Researcher: What are the two partners, and how does the starting design sit? Here are their sequences.
Target, an EthD domain-containing protein from Pseudomonadota, possibly one domain of it: MSASLVILATRPPEWSREQFTTWWRSEHADYAKKLPGLAAYRHGEVTFDYDHPEGPAWDGHAVLTFASREVLDAALRSPEWAAAVAHVGKMKGKRIALITDEVDLLARTTR
Starting binder, an antibody Fv made of VH and VL: VH: QVQLVQSGAEVKKPGSSVKVSCKASGYTFTKYLMHWVRQAPGQGLEWMGWINPEDDNDQYNEKFKGRVTITADKSTSTAYMELSSLRSEDTAVYYCARIHNEASYWGQGTTVTVSS VL: DIQMTQSPSSLSASVGDRVTITCKASQNIRDFLAWYQQKPGKAPKSLISSASKLQSGVPSRFSGSGSGTDFTLTISSLQPEDFATYFCQQLFDGITTFGQGTKVEIK

A model of the two together, with the target as the first chain:
């Protein structure tokens, strides 16, 4: 069963959405790509917030997927993770980070 | 074997600067952040900042932001901490440390004494 | 910043006593907590990582427990060489912070 780190983030007030998205997808992503055992890595830019139609509460999300919870836990204890956390700490936006066990509900049982 | 070897003790006058070195061996220098932590006599440990030797990315404790500079030299596997505008309350032992949640390694400490 | 609060700030105990030191984080840090021992004039020595993982060469009388915000270091039977100051440290964010320390003295 795969496991993912799911992150929601906001930009600092002094940044535009474009500055944040560029920074997060490029400068910061270079740190995250080095995580040991990382199997998939996706970003999404929030374009609409159903609970805050006047403006999204979050600017984007990231999903970092690992083959198992054990691989994810090892990655979070790596020096690569420490460097990534340190790099994101310079950006003073808010973030939520969630550890999840994932099931692919569209996966086929035979191939 | 991970080792962090620091430069020797310093005696400084108020208003001057000090630069402490930390030579690392026994691991890939650019793979881990290097931290600097100080301890005034009879006091606890106070984090000063870190550097990522890979790309020189750094962050400082706001308390020291205007006075501390942390650098790294990849070619010699050596980190440096410079503290300027020294005051008597900067008298402390200064440590470099490779801090990591599986294991942390500390230098032997460098005593800096600031006296008029 | 994540604040780390240790209790007690000092304690007196006899050889053979069970000693308990606590550390409280101002927010959930999962198990990203380390314990150190420091003797006068020496650098801190790692005892426990990841809240409960005993470091190599550390006697089994030391143990760590807890997750989230509340953590405990236990010395099951205090020995003469265990008189020292003990610190907790959070390693959850890019800014590491230390507890203020707990001095363990012989009674």
């Amino acid at each position: 069963m795969s496991a993912s780190l799911v992150i929601l983030a906001t930009r600092p007030p002094e940044w535009s959405r474009e500055q944040f998205t560029t920074w997060w997808r490029s400068e910061h992503a270079d740190y995250a790509k080095k995580l040991p055992g990382l199997a998939a890595y996706r970003h999404g830019e929030v374009t609409f917030d159903y609970d805050h139609p006047e403006g999204p509460a979050w600017d984007g999300h990231a999903v970092l997927t690992f083959a198992s919870r054990e691989v994810l836990d090892a990655a979070l204890r790596s020096p690569e993770w420490a460097a990534a956390v340190a790099h994101v700490g310079k950006m003073k936006g808010k973030r939520i980070a969630l550890i999840t066990d994932e099931v692919d509900l569209l996966a086929r049982t035979t191939r | 074997q991970v080792q962090l070897v620091q430069s020797g003790a310093e005696v400084k006058k108020p208003g001057s600067s000090v630069k402490v070195s930390c030579k690392a061996s026994g691991y890939t220098f650019t793979k881990y952040l290097m931290h600097w932590v100080r301890q005034a006599p009879g006091q606890g440990l106070e984090w000063m900042g870190w550097i990522n030797p890979e790309d020189d990315n750094d962050q400082y404790n706001e308390k020291f932001k205007g006075r501390v500079t942390i650098t790294a030299d990849k070619s010699t596997s050596t980190a440096y901490m410079e503290l300027s505008s020294l005051r008597s309350e900067d008298t402390a032992v200064y440590y470099c440390a490779r801090i990591h949640n599986e294991a942390s390694y500390w230098g032997q400490g460098t005593t800096v004494t600031v006296s008029s | 910043d994540i604040q780390m609060t240790q209790s007690p700030s000092s304690l007196s105990a006899s050889v053979g006593d069970r000693v308990t030191i606590t550390c409280k984080a101002s927010q959930n840090i999962r198990d990203f907590l380390a314990w150190y021992q420091q003797k006068p004039g020496k650098a801190p020595k790692s005892l426990i990582s990841s809240a409960s993982k005993l470091q190599s060469g550390v006697p089994s009388r030391f143990s760590g427990s807890g997750s989230g915000t509340d953590f405990t270091l236990t010395i099951s039977s205090l020995q003469p060489e265990d008189f020292a100051t003990y610190f907790c440290q959070q390693l959850f964010d890019g800014i590491t912070t230390f507890g203020q320390g707990t001095k363990v003295e012989i009674k």

Modeller: Everything here is computed: the structures are models, the rankings are estimates from predicted interfaces, and nobody has measured binding. Residue numbers simply count along each chain.

The starting Fv sits mainly on helical parts of the target. In VH, Lys31 and Tyr32 of CDR-H1 rest against target Pro79, and Leu33 against target Ala83. In CDR-H2, Trp50 covers target Ala86, Asp55 hydrogen-bonds to target Tyr31, and Asn57 both hydrogen-bonds to and lies against target Lys90, a loop residue. The backbone of Asp58 also hydrogen-bonds to Lys90. In CDR-H3, His100 hydrogen-bonds to the backbone of target Arg77 and touches target Ser78 and Pro79, while Glu102 lies along Arg77. In VL, CDR-L1 brings Asp31 into a salt bridge with Arg77, but also places Arg30, a like charge, near that same arginine. This design is the first template.

Researcher: Start with VL CDR-L3. What does F92L do, trading an aromatic ring for a smaller aliphatic side chain?

Modeller: F92L ranks far worse than the template, which stays as it is. In the template, Phe92 only grazes target Val85. With Leu92, the complex can't be modelled reliably, so its contacts are unknown. So slight a contact doesn't explain so large a drop. Phe92 may matter for the shape of the loop, but that is a guess.

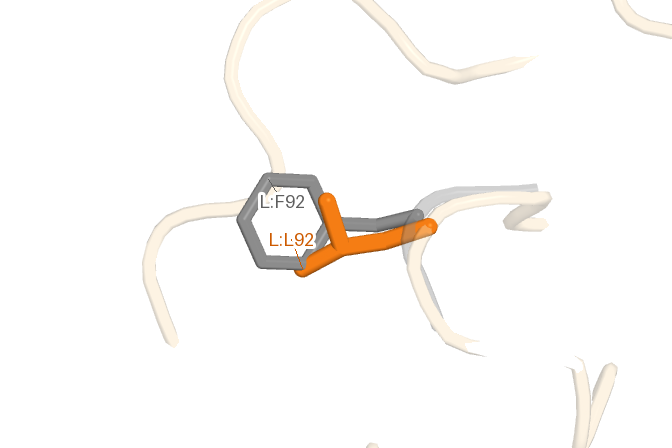
F92L in VL, laid onto the template's pose, with the old side chain gray and the new one orange; target residues would be blue, but none is close enough to be drawn. Throughout, dashed lines are the polar contacts of just the one model drawn; the discussion ignores those that don't recur across predictions.

Researcher: Next, two neighbours in CDR-H3 of VH change together: H100D/N101H. One position gains an acid, the other an imidazole ring.

Modeller: The pair outperforms the template in silico and becomes the new template. His100 gives up its hydrogen bond to the backbone of Arg77 and its contacts with Ser78 and Pro79, and Asp100 makes no steady contact in their place. Position 101 moves the other way: Asn101 grazes target Leu76 and Arg77, whereas His101 lies firmly against Arg77. The larger, flat ring probably offers Arg77 more surface, but the two changes come together, so neither can be credited alone.

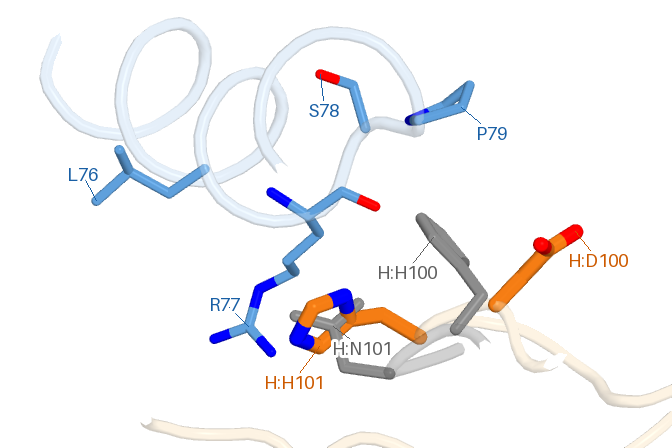
H100D/N101H in VH, with target Leu76, Arg77, Ser78 and Pro79.

Researcher: On that template, what happens with K31L/N57E in VH? CDR-H1 loses a positive charge and CDR-H2 gains a negative one.

Modeller: The calculation strongly disfavors this variant, and the template stands. In the template, Lys31 rests against Pro79 and forms a salt bridge with target Glu80, while Asn57 lies against Lys90. Leu31 can't form that salt bridge, which may be part of the loss. Glu57 would bring a charge opposite to that of Lys90, yet the variant gains nothing visible from it, because no dependable complex is predicted. The two effects can't be separated.

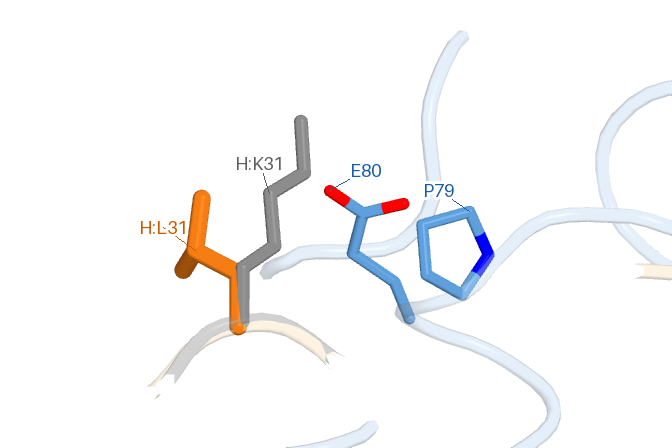
K31L in VH, laid onto the template's pose, with target Pro79 and Glu80.

Researcher: What about N57Q/H101E, also in VH? The first lengthens an amide side chain in CDR-H2, and the second puts an acid in CDR-H3.

Modeller: Predicted affinity decreases sharply, so the template is kept. Asn57 and His101 begin in contact with Lys90 and Arg77 respectively, and the variant has no trustworthy pose to show what replaces them. On charge alone, Glu101 should suit Arg77, so simple electrostatics doesn't account for the result. Nor does the pair reveal which change does the damage.

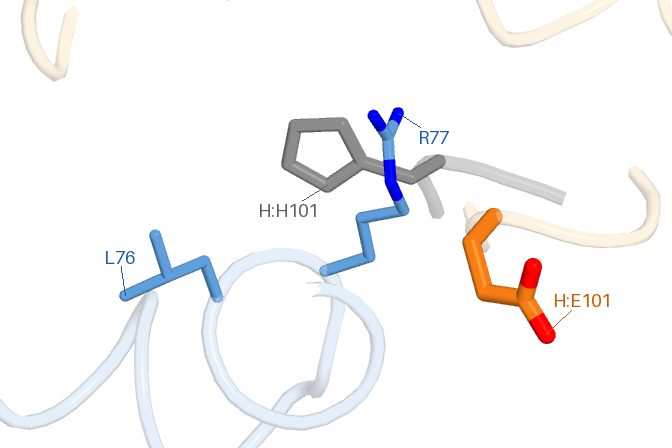
H101E in VH, laid onto the template's pose, with target Leu76 and Arg77.

Researcher: Now one change in each chain: D55G in CDR-H2 of VH with F32L in CDR-L1 of VL. Both leave a smaller side chain.

Modeller: This variant underperforms by a wide margin in silico, and the template doesn't change. Asp55 holds a hydrogen bond to Tyr31, and VL Phe32 lies against Arg77. Glycine has no side chain with which to keep that bond, a likely contributor. Leu32 is still greasy but lacks the aromatic ring. How much each change costs is unclear, since the predicted complex is unreliable.

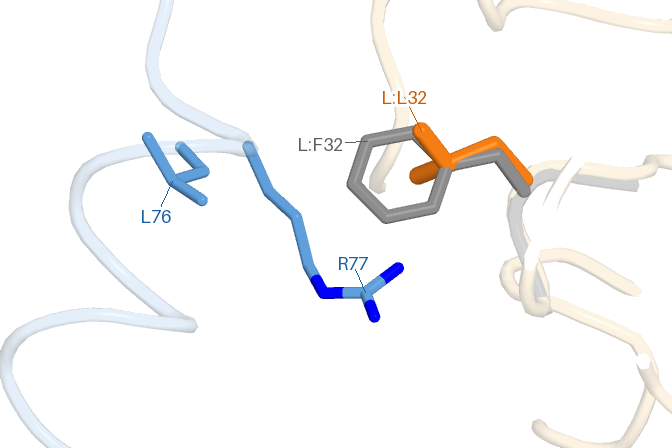
F32L in VL, laid onto the template's pose, with target Leu76 and Arg77.

Researcher: N57Q returns in VH, this time with D31E in CDR-L1 of VL. Each side chain grows by one carbon and keeps its chemical type.

Modeller: Even so, the variant is predicted to bind far more weakly, and the template remains. Asn57 lies against Lys90, and VL Asp31 forms the salt bridge with Arg77. Glu31 keeps the negative charge, so loss of charge can't be the reason; the extra length may fit poorly at one site or both. N57Q has now appeared in two poor variants, each time with a partner, which makes it suspect but not proven harmful.

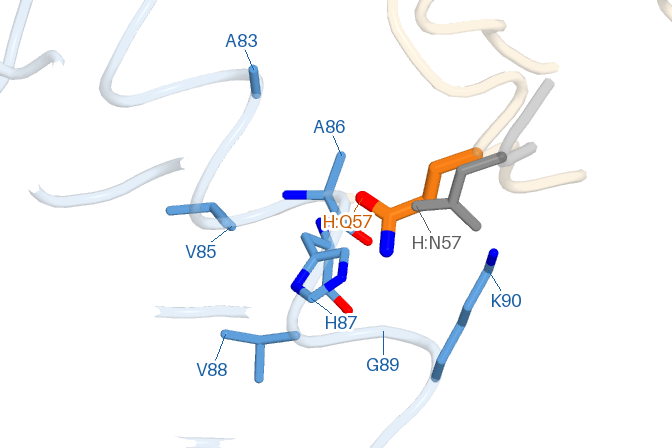
N57Q in VH, laid onto the template's pose, with target Ala83, Val85, Ala86, His87, Val88, Gly89 and Lys90.

Researcher: What does D93N/I95P do in CDR-L3 of VL? It removes a charge and adds a rigid proline.

Modeller: It ranks better and becomes the new template. None of the four side chains, old or new, makes steady contact with the target. The visible gain is elsewhere: VH Leu33 now rests against Ala86. Proline may steady the loop, an indirect effect at most, and the contacts don't show how either change helps.

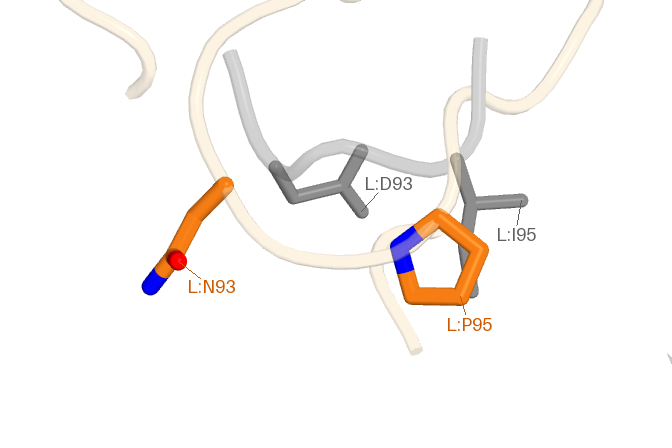
D93N/I95P in VL, with no target residue close enough to be drawn.

Researcher: Then Y32M in CDR-H1 of VH, joined by S50V in CDR-L2 of VL. An aromatic and a small polar residue both become aliphatic or thioether side chains.

Modeller: The calculation puts this variant far below the template, which is retained. Tyr32 rests against Pro79, while VL Ser50 only grazes Arg77. Val50 can't offer Arg77 a polar side chain, and Met32 lacks the tyrosine ring; either could matter. No reliable pose emerges to decide between them.

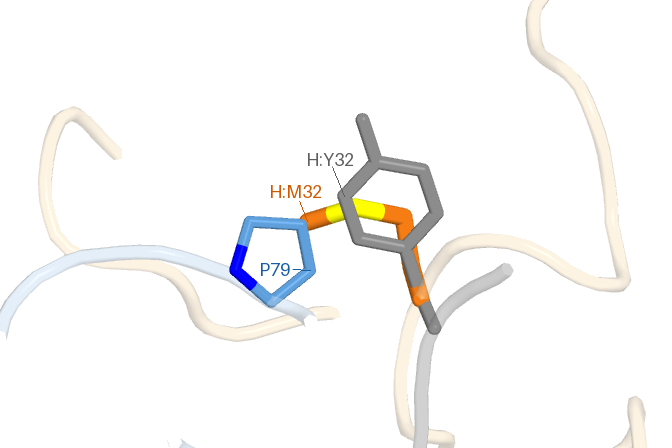
Y32M in VH, laid onto the template's pose, with target Pro79.

Researcher: And D55V in VH CDR-H2 with R30L in VL CDR-L1? Two charged residues become hydrophobic.

Modeller: Predicted affinity falls steeply, and the template holds. Asp55 again supplies the hydrogen bond to Tyr31, which valine's side chain can't make. VL Arg30 has a mixed position in this template: it is uncomfortably near target Arg69, a like charge, but forms a salt bridge with target Asp73. Leu30 would relieve the first and forfeit the second. The variant's own contacts can't be read with confidence.

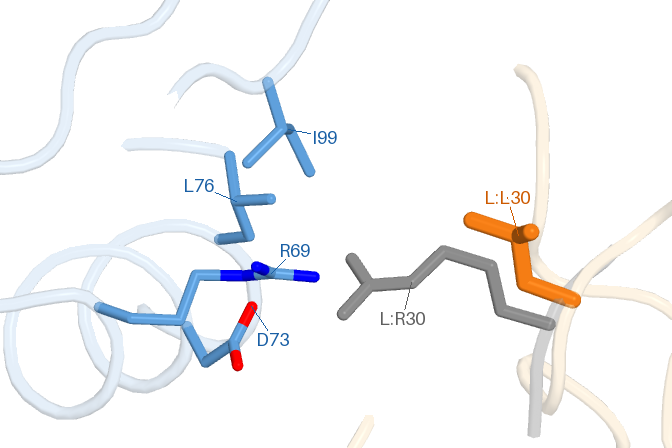
R30L in VL, laid onto the template's pose, with target Arg69, Asp73, Leu76 and Ile99.

Researcher: Consider a single change, W50I in CDR-H2 of VH. A large aromatic gives way to a compact aliphatic.

Modeller: W50I is favored by the calculation and becomes the new template. Trp50 lies against Ala86, whereas Ile50 only skims it, so direct contact shrinks. In exchange, the side chain of VH Gln59 gains a hydrogen bond to the backbone of Ala86. The smaller residue probably leaves room for a closer fit around this small alanine. As the only change, W50I earns the predicted improvement by itself.

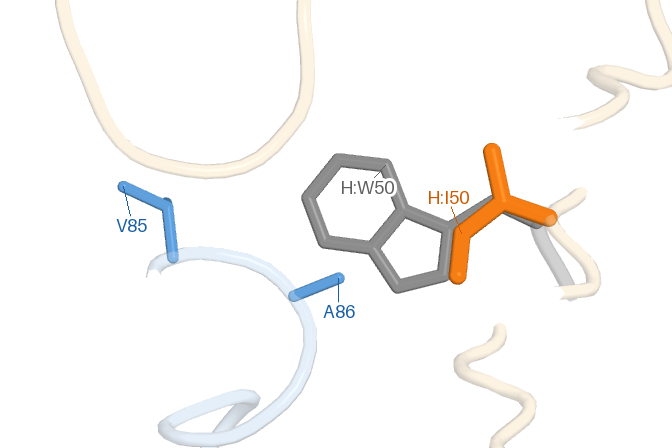
W50I in VH, with target Val85 and Ala86.

Researcher: How does D55Y in VH fare alongside S50L in CDR-L2 of VL? One brings in a bulky ring, the other a greasy side chain.

Modeller: Far worse than the template, which stays in place. Asp55 bonds to Tyr31, and by this stage VL Ser50 hydrogen-bonds to Arg77. Leu50 can't make that bond with its side chain. Tyr55 could in principle still form one, but its bulk may not fit. With no dependable complex, the blame can't be divided.

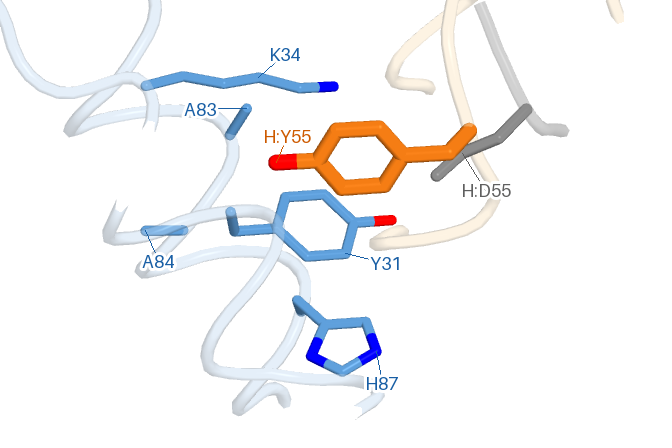
D55Y in VH, laid onto the template's pose, with target Tyr31, Lys34, Ala83, Ala84 and His87.

Researcher: What if H101S alone replaces the CDR-H3 imidazole of VH with a small hydroxyl side chain?

Modeller: It ranks about level with the template, so the change isn't carried forward. His101 lies against Arg77. Ser101 still touches Arg77 and adds a side-chain hydrogen bond to that residue's backbone. The new polar contact plausibly offsets the lost ring, so histidine isn't essential here.

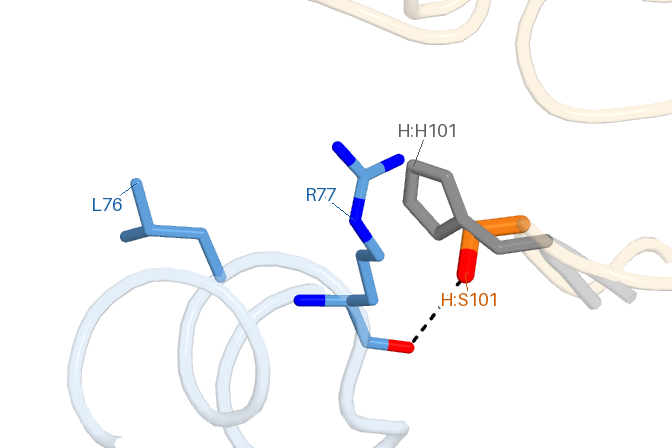
H101S in VH, with target Leu76 and Arg77.

Researcher: Take D55E in VH with N93Y in CDR-L3 of VL. The acid is kept but lengthened, and a small amide becomes a large aromatic.

Modeller: The variant ranks worse, though not drastically so, and the template is unchanged. Glu55 keeps the hydrogen bond to Tyr31 and even lies against it. VL Asn93 merely brushes Val85, and Tyr93 finds no steady contact. The losses appear at VH Gln59, which gives up its hydrogen bond to the backbone of Ala86 and its contact with target Gly89. Those losses fit the lower rank, but which change causes them is unresolved.

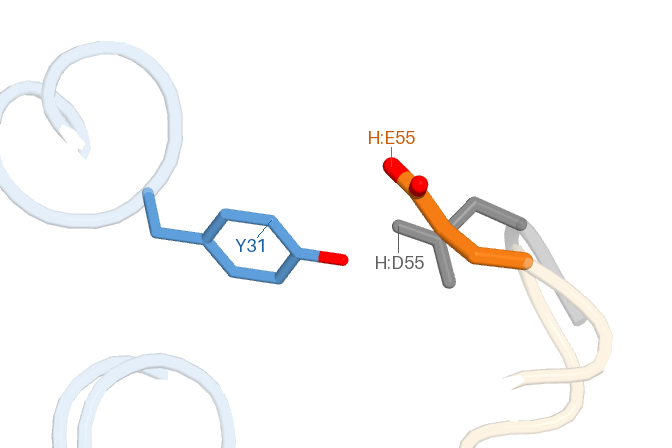
D55E in VH, with target Tyr31.

Researcher: Now Y32D in VH CDR-H1 plus D31K in VL CDR-L1: an aromatic becomes an acid, and an acid becomes a base.

Modeller: This one is predicted to bind much more weakly, and the template is kept. Tyr32 rests against Pro79, and VL Asp31 pairs with Arg77. Lys31 would set a positive charge against that arginine, a likely source of repulsion. Asp32 also replaces a ring with a small charged group beside a nonpolar proline. The pair doesn't isolate either effect, and the modelled pose can't be trusted.

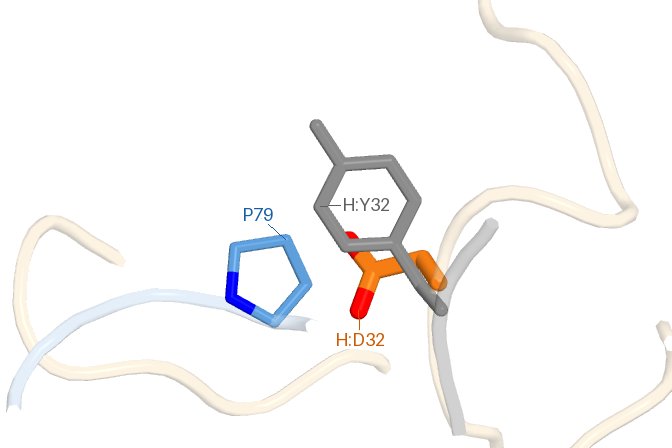
Y32D in VH, laid onto the template's pose, with target Pro79.

Researcher: H101D in VH comes with F32E in VL CDR-L1. Do two new acids suit this region?

Modeller: Not by this calculation: the variant ranks far worse, and the template stands. His101 lies against Arg77, and VL Phe32 against both Leu76 and Arg77. Glu32 could attract the arginine but is a poor match for greasy Leu76, which may outweigh the charge. No reliable pose survives, so the share due to Asp101 is unknown.

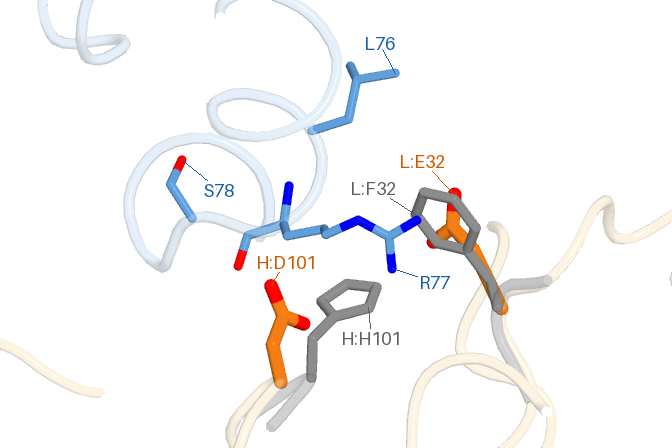
H101D in VH and F32E in VL, laid onto the template's pose, with target Leu76, Arg77 and Ser78.

Researcher: What about Y32R alone in CDR-H1 of VH, a long positive side chain in place of the ring?

Modeller: There is essentially no predicted difference, so the template keeps Tyr32. Arg32 still lies against Pro79, although neighbouring Lys31 loses its own contact there. The long arginine can probably cover the proline much as tyrosine does, so an aromatic isn't strictly required.

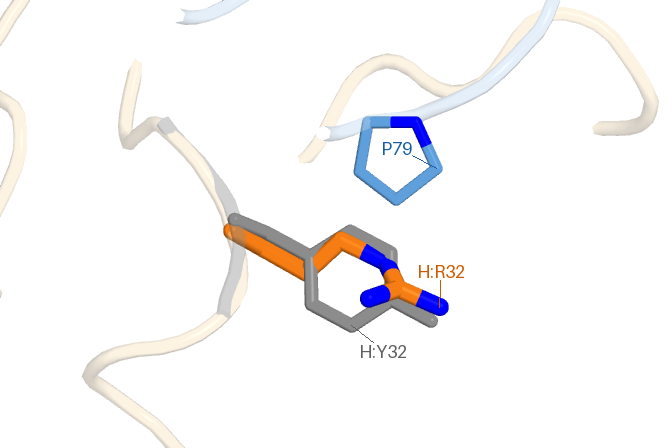
Y32R in VH, with target Pro79.

Researcher: Which design now stands best overall, and how does it compare with the start?

Modeller: The best is the template carrying H100D/N101H and W50I in VH and D93N/I95P in VL. It ranks far better than the starting design, with a confidently predicted interface.
Best design, VH and VL: VH: QVQLVQSGAEVKKPGSSVKVSCKASGYTFTKYLMHWVRQAPGQGLEWMGIINPEDDNDQYNEKFKGRVTITADKSTSTAYMELSSLRSEDTAVYYCARIDHEASYWGQGTTVTVSS VL: DIQMTQSPSSLSASVGDRVTITCKASQNIRDFLAWYQQKPGKAPKSLISSASKLQSGVPSRFSGSGSGTDFTLTISSLQPEDFATYFCQQLFNGPTTFGQGTKVEIK

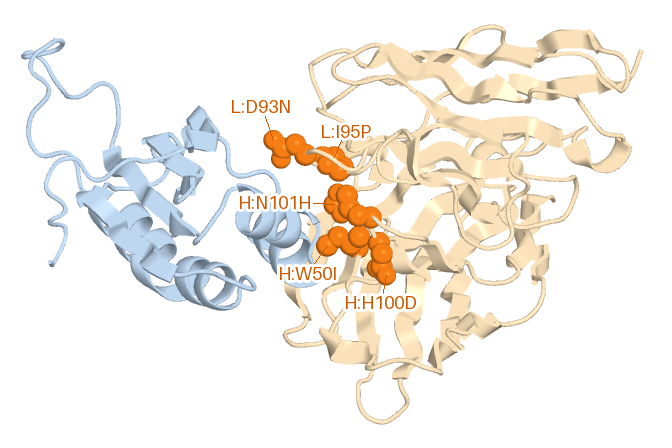
The whole final complex, with the target pale blue, the binder pale orange, and the side chains that differ from the start shown as orange spheres.

Researcher: What, then, does this target want from a binder?

Modeller: The predictions favor a polar and charged grip around Arg77, with small, close-fitting contacts along the neighbouring helix.

In VL, keep Asp31 for its salt bridge with Arg77, Ser50 for its hydrogen bond to the same residue, and Phe32 against Leu76 and Arg77. Arg30 pairs with Asp73 despite its closeness to Arg69. Every replacement at these four positions ranks far worse, but always beside a second change, so the case for each is suggestive. Phe92 has firmer support, since F92L fails alone, though its contacts don't say why.

In VH, position 55 wants an acid that can bond to Tyr31: glycine, valine and tyrosine all appear in far worse variants, while glutamate keeps the bond in a milder loss. Asn57, which lies against His87 in the final model, is best left alone, with the same caution about paired changes. Position 50 favors compact isoleucine over tryptophan, leaving Gln59 to bond with the backbone of Ala86. Position 32 needs something that covers Pro79, and tyrosine or arginine serves. Position 101 accepts histidine or serine against Arg77; acids there appear only in poor pairs.

Avoid assuming that an acid near Arg77 always helps, or that more bulk means a better predicted fit.